# Tuning a nanobody against a DUF1292 protein

The target was a small DUF1292 domain-containing protein. Its site was a stretch of β-sheet and neighboring loops, mixing aromatic and charged side chains.

Target sequence: MTVSIMDAAMTYTKEDGYVGKVQFSVEGHAHEYEITLHSKRGTDWGYGLFFLNESGKEEQLEQVEDELEENDELFDQLVQAAKDKLAP

Starting nanobody: EVQLVESGGGLVKPGGSLRLSCAASGFTDDDGWMAWFRQAPGKEREFVSAIWLDEVTYYADSVKGRFTISRDNAKNSLYLQMNSLRAEDTAVYYCARTDRTGAFTSAKNYDYWGQGTLVTVSS

The two are predicted to dock like this:
Amino acid sequence: MTVSIMDAAMTYTKEDGYVGKVQFSVEGHAHEYEITLHSKRGTDWGYGLFFLNESGKEEQLEQVEDELEENDELFDQLVQAAKDKLAP
Amino acid sequence: EVQLVESGGGLVKPGGSLRLSCAASGFTDDDGWMAWFRQAPGKEREFVSAIWLDEVTYYADSVKGRFTISRDNAKNSLYLQMNSLRAEDTAVYYCARTDRTGAFTSAKNYDYWGQGTLVTVSS
């Protein structure tokens, strides 16, 4: 799965911990995605995957979710892209 | 003992409102997700809304602008304010919690579930 990162951001607050967002496209998919990333301590990450603008094909979104669950390198790439935007 | 107990379900006319509550007990209140899912007869449980820690909230497209999730950490309670209810909102609504990593929109990632509360939207 070939992924192109379009934008990334991350914030930290005491109340909500680390909250990240990465907008990306997938080669051959009809619509773009946004992943939200959540961690209290910055080490264990939960996520939500959404269409960025308009809803696309649910089967393609499920393919991306399956890839994120099975491909640690891809997931870590998205996490790192968001972490790189965190202000010191 | 860990428990989640939903309340507030009932019969309501289209366009009406209901507020669901979920009382949580036995948790040490850590880094988990809390969420609402719903299940209509003959269908799979589907994601409705989730809240991360204090204020970060997410909604399924079908309920955006009509439903509001909130929590009261002092009372260990989760709420779902449902406005502009439609017939297709008829379902059993479940409160859920997970402390695990993974997709917060996937029911399989939630370890704790309430018994469910029935919401019927009908004329």

Residues are numbered sequentially along each chain, without an antibody numbering scheme. Every structure and effect on binding here was computed, not measured.

In the starting model, the binder's CDR2 loop lay against target D16, H38 and K40, while CDR3 paired its backbone with target Y47. Each trial mutated the best design so far, and only predicted improvements were carried forward.

## 1. D31→E

Binder D31, in CDR1, formed salt bridges with target K40 and R41. D31→E seemed to leave predicted affinity intact. Glutamate still touched K40 but bridged only to R41, so the exact pairing here may matter little.

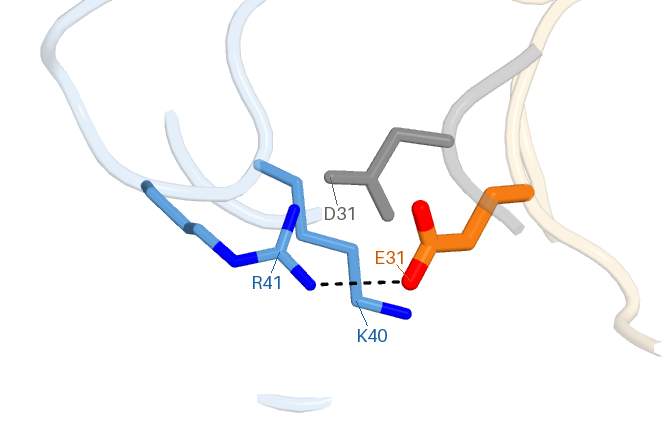
D31→E beside target K40 and R41, with the old side chain gray, the new one orange and target residues blue. Only one of the repeated predictions is pictured each time, with dashes for its possible hydrogen bonds; the description keeps to bonds found in a majority of the models.

## 2. Y58→R/G102→Y

Binder Y58, in CDR2, rested on target T36, H38 and F50 and hydrogen-bonded to H38. In CDR3, G102 shared a backbone hydrogen bond with target Y47. Y58→R/G102→Y was predicted to make a far poorer binder. No reliable pose emerged, and neither mutation could be blamed alone.

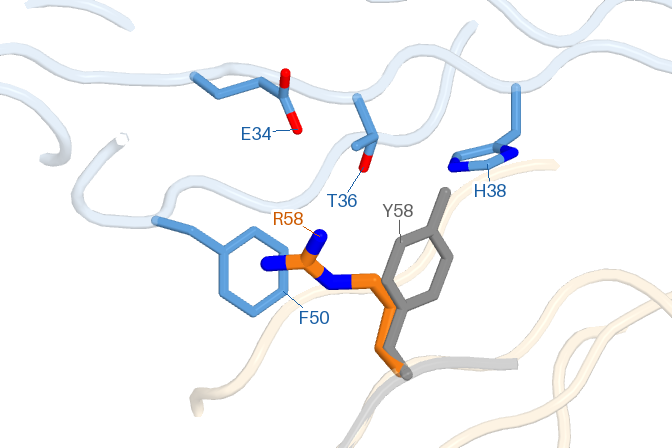
Y58→R, overlaid on the earlier pose, near target T36, H38 and F50.

## 3. W52→T

Binder W52, in CDR2, covered target H38, S39 and K40 and hydrogen-bonded to the backbone of D16. With W52→T, computed affinity trailed that of the starting design. The binder could not be placed confidently, perhaps because threonine is too small to replace the indole's broad surface.

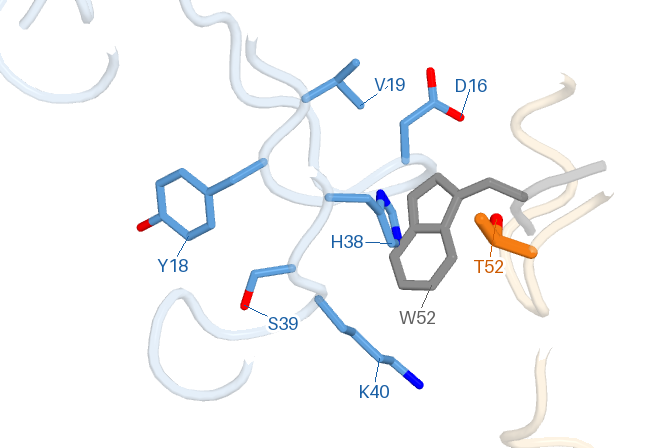
W52→T near target D16, H38, S39 and K40.

## 4. D54→G/T101→Y

The backbone of binder D54, in CDR2, hydrogen-bonded to target D16, while T101, in CDR3, touched target D44 and W45. Swapping in D54→G/T101→Y gave a stronger predicted binder, and both mutations were kept.

G54 made a backbone hydrogen bond with target E15, and Y101 kept threonine's partners. Removing a carboxylate beside the acidic E15 and D16 may have eased repulsion, though neither mutation was tested alone.

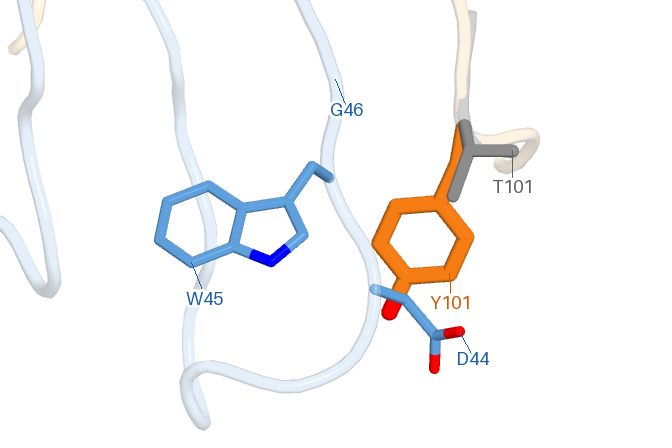
T101→Y beside target D44, W45 and G46.

## 5. T57→P

Binder T57, in CDR2, had no lasting contact with the target. T57→P was binding-neutral in the model. Proline made no lasting contact either, and small gains elsewhere, including binder Y101 reaching target G46, brought no clear benefit.

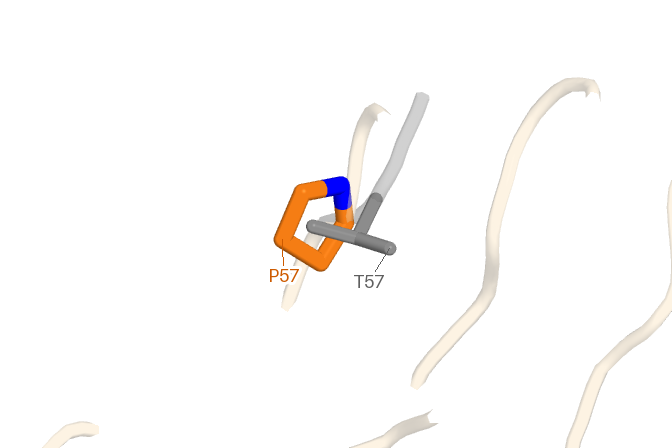
T57→P, with no target residue near enough to draw.

## 6. W52→Y

Binder W52 still spanned target H38, S39 and K40. W52→Y impaired predicted binding. Tyrosine touched only H38, suggesting that an aromatic ring alone was insufficient and that tryptophan's breadth mattered.

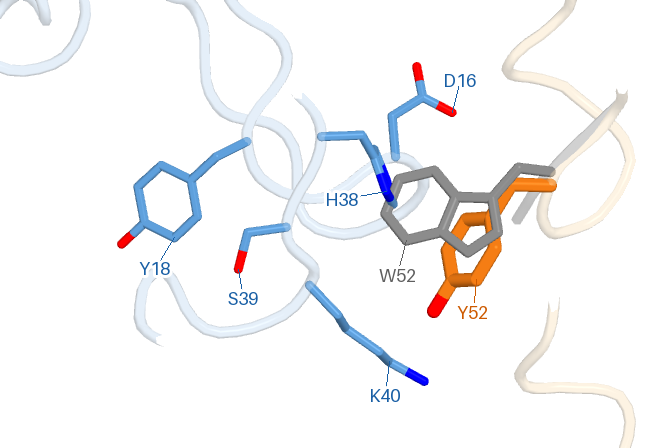
W52→Y near target H38, S39 and K40.

## 7. Y101→S

Binder Y101 lay against target D44 and W45. Y101→S appeared to preserve modelled affinity. Serine reached both residues, so the ring looked dispensable, hinting that G54 mattered more in trial 4. The best design so far retained Y101.

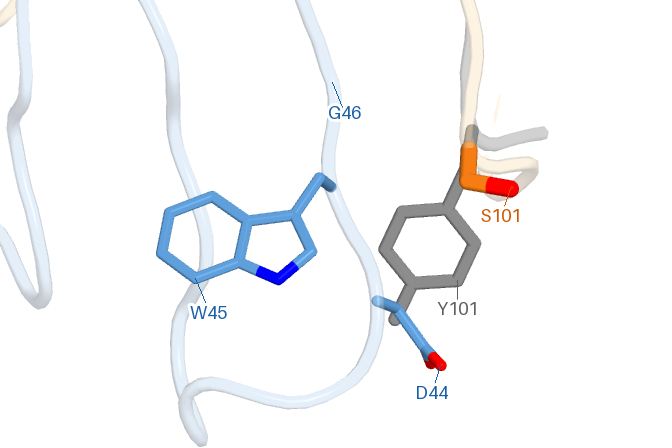
Y101→S beside target D44, W45 and G46.

## 8. Y58→F

Y58→F removed the hydroxyl through which binder Y58 hydrogen-bonded to target H38. Against the best design so far, this was predicted to be a poorer binder. Phenylalanine stayed on target T36 and F50 but lost H38, as did binder F104. The hydroxyl probably helped seat the surrounding interface.

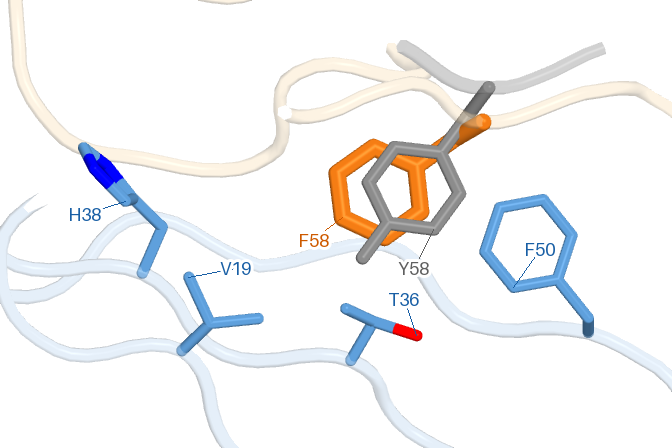
Y58→F among target T36, H38 and F50.

## 9. W52→Q

W52→Q replaced the binder's indole over target H38, S39 and K40 with a flexible amide. Expected affinity fell below that of the best design so far. Glutamine hydrogen-bonded to H38, but binder Y58 lost its own bond to that histidine. The new polar contact apparently could not repay the lost packing.

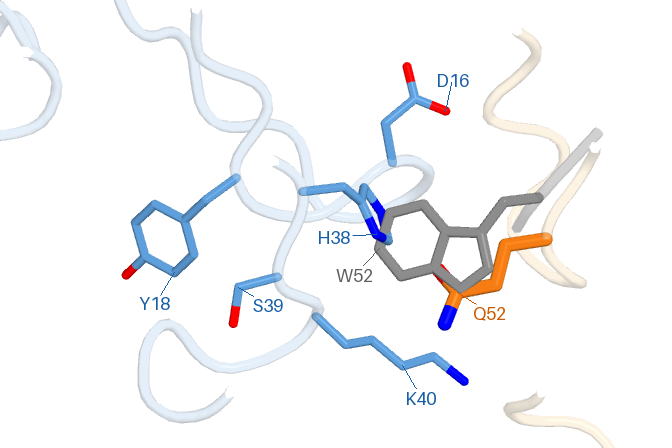
W52→Q near target H38, S39 and K40.

## 10. L53→D

Binder L53, in CDR2, leaned on target D16. Introducing L53→D weakened computed binding. The aspartate put a negative charge close to D16, and binder Y58 lost contact with target H38. Repulsion from the acidic loop likely unsettled CDR2.

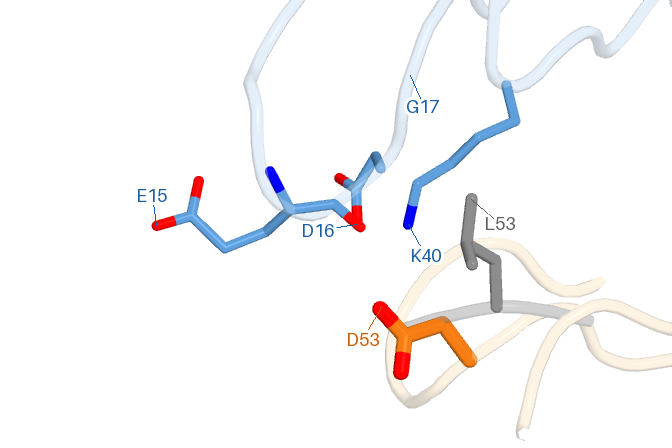
L53→D beside target E15, D16 and K40.

## 11. Y58→K

Y58→K put a charged chain where the binder's ring had met target T36, H38 and F50. It severely hindered predicted binding. Lysine kept F50 and formed a salt bridge with target E34, but the pose shifted and contacts with target D16, K40 and D44 were lost. A salt bridge seemed a poor substitute for tyrosine's ring and hydroxyl.

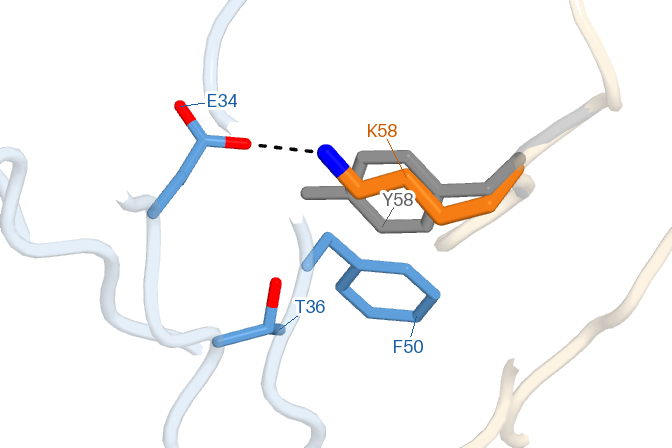
Y58→K near target E34, T36 and F50, with the old binder overlaid on the new pose.

## 12. A103→L

Binder A103, in CDR3, touched only target Y47. A103→L improved modelled binding and was carried forward. Leucine kept Y47 and reached E65 on a target helix, while binder L53 gained contact with target K40. The longer side chain probably filled space between strand and helix.

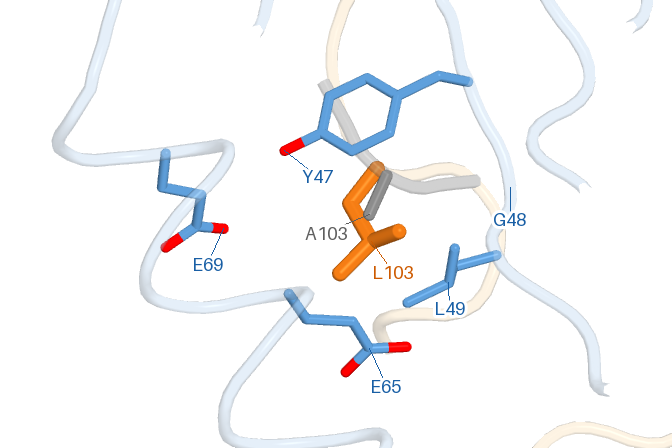
A103→L near target Y47, L49 and E65.

## 13. L103→M/T105→N

In CDR3, binder L103 contacted target Y47 and E65, and T105 sat against target F50. L103→M/T105→N seemed to leave computed affinity where it was.

Methionine added contact with target L49, and asparagine hydrogen-bonded to that residue's backbone. Losses elsewhere, including a backbone bond between binder G102 and target W45, may have offset these gains.

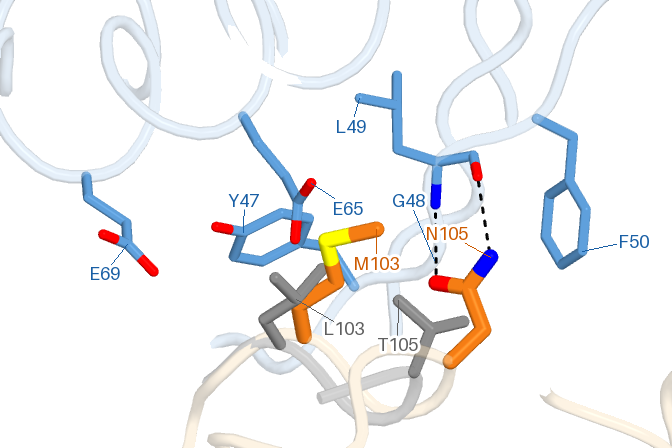
L103→M/T105→N beside target Y47, L49, F50 and E65.

## 14. V56→T/L103→A

Binder V56, in CDR2, touched target D16, while L103 spanned target Y47 and E65. V56→T/L103→A was predicted to leave a much poorer binder. Threonine hydrogen-bonded to D16, and alanine lost E65. Undoing trial 12 likely explained part of the drop, though threonine may have added its own cost.

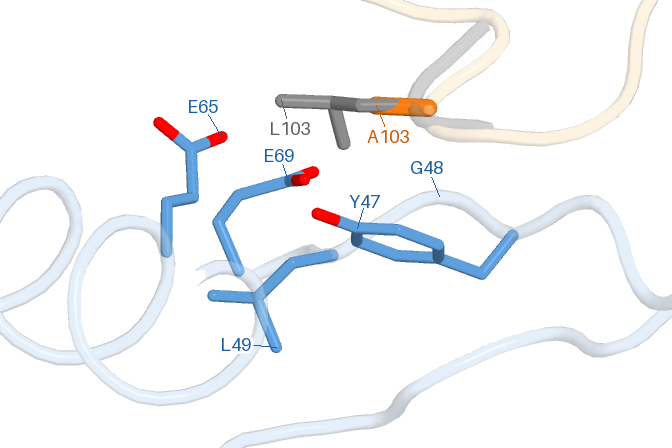
L103→A near target Y47, L49 and E65.

## 15. V56→Y

Binder V56 had target D16 as its only partner. With V56→Y, predicted affinity exceeded that of the best design so far, and the mutation was kept. Tyrosine hydrogen-bonded to D16 and extended over target V19 and H38. Threonine had also bonded to D16, so the ring's wider coverage was the likelier advantage.

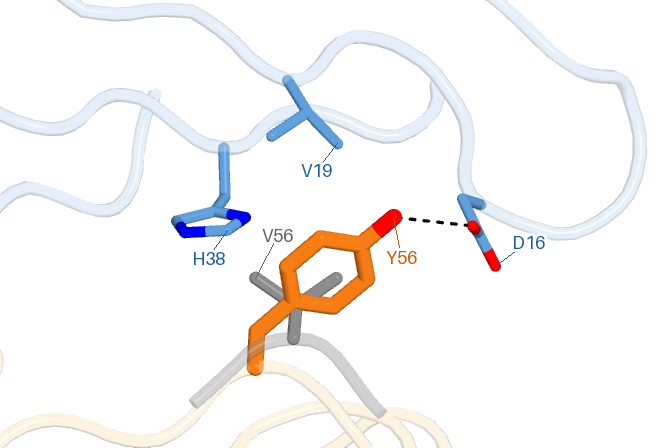
V56→Y among target D16, V19 and H38.

## 16. Y101→F/L103→Y

Binder Y101 now hydrogen-bonded to the backbone of target K40, besides touching D44 and W45. Binder L103 still met target Y47 and E65. Swapping in Y101→F/L103→Y gave a far weaker binder in the model.

F101 lost the K40 bond but reached target G46. Y103 added target G48 and a hydrogen bond to E65, while binder W52 lost K40. These contacts did not readily explain so large a drop.

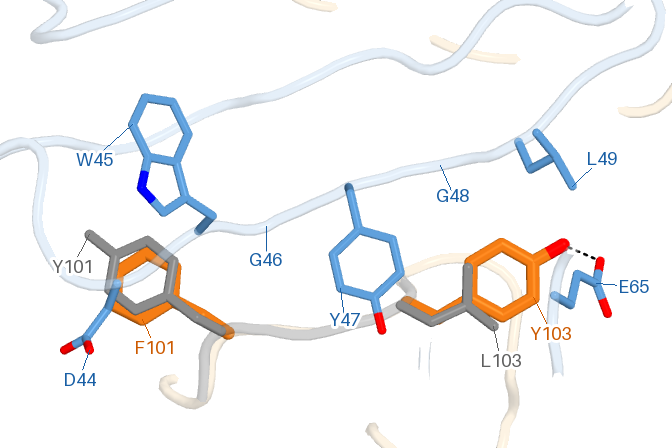
Y101→F/L103→Y near target D44, W45, Y47 and E65.

## 17. Y101→N

Y101→N shortened the binder side chain that reached target K40, D44 and W45. It was computed to be binding-neutral. Asparagine traded the K40 bond for hydrogen bonds to the backbones of target D44 and G46. This tolerance cast suspicion on Y103 in trial 16, although F101 also lacked a polar group.

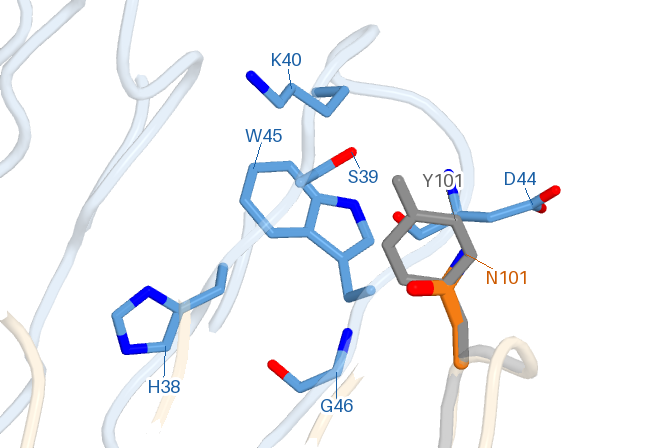
Y101→N beside target K40, D44, W45 and G46.

## 18. G54→R/Y56→T

Binder G54 by now had no persistent target contact, whereas Y56 covered target D16, V19 and H38. G54→R/Y56→T sharply impaired predicted binding. Arginine formed salt bridges with target E15 and D16, but threonine lay against different target residues, K21 and T36. Losing the ring, accommodating arginine, or both may have displaced CDR2.

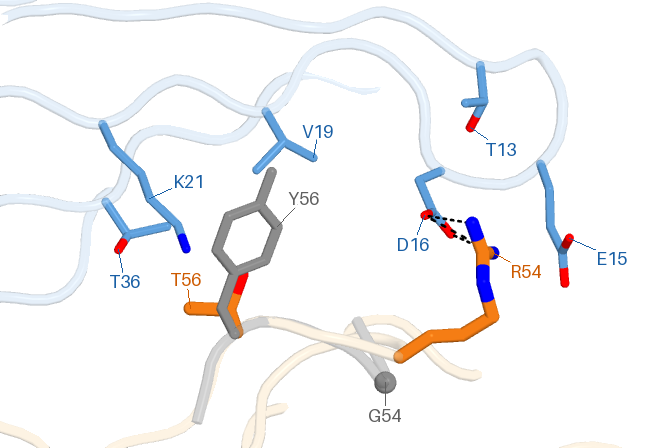
G54→R/Y56→T near target E15, D16, K21 and T36, with the old binder overlaid on the new pose.

## 19. Y59→L

Binder Y59, in CDR2, only grazed target F50. Y59→L seemed to leave expected affinity unchanged. Leucine was equally peripheral, which probably explained the indifference.

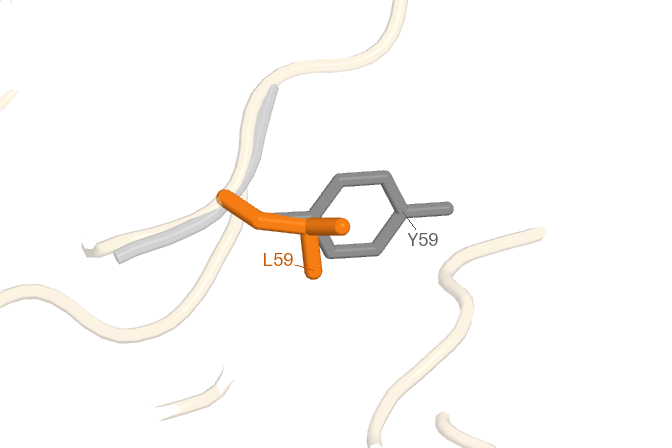
Y59→L, with no target residue close enough to show.

## What this target wants

The best design came from trial 15 and carried D54→G/V56→Y/T101→Y/A103→L. It had a confidently modelled interface and was predicted to bind far better than the starting nanobody.

Final sequence: EVQLVESGGGLVKPGGSLRLSCAASGFTDDDGWMAWFRQAPGKEREFVSAIWLGEYTYYADSVKGRFTISRDNAKNSLYLQMNSLRAEDTAVYYCARTDRYGLFTSAKNYDYWGQGTLVTVSS

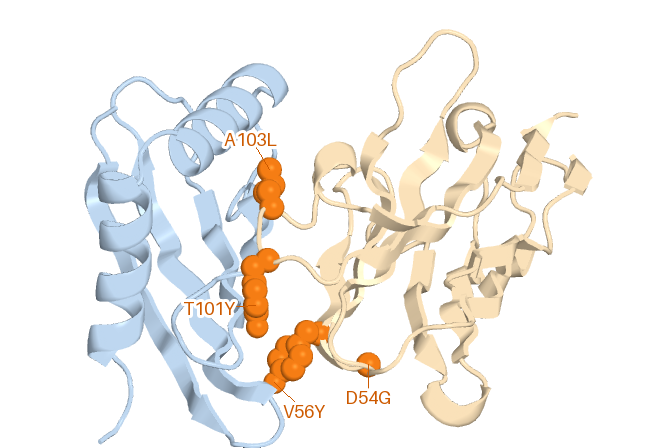
The final complex, with the target pale blue, the binder pale orange and the mutated side chains as orange spheres.

The predictions favored an aromatic cluster in CDR2 around target H38: a broad tryptophan at binder position 52, a tyrosine at 56 reaching target D16 and V19, and a tyrosine at 58 with its hydroxyl intact. Near the target's acidic loop, they favored uncharged L53 and, less certainly, G54.

In CDR3, the favored design paired the backbones of G102 and F104 with target Y47 and rested F104 and T105 on target F50. Binder position 103 suited a medium-sized hydrophobic side chain reaching target E65, with leucine the best supported. Position 101 accepted tyrosine, serine or asparagine, and positions 31, 57 and 59 each tolerated the mutation tried.

The models argued against shrinking binder W52, replacing Y58, putting an acid at 53 and possibly placing a bulky ring at 103. New salt bridges and hydrogen bonds did not rescue predicted binding when the aromatic cluster was broken.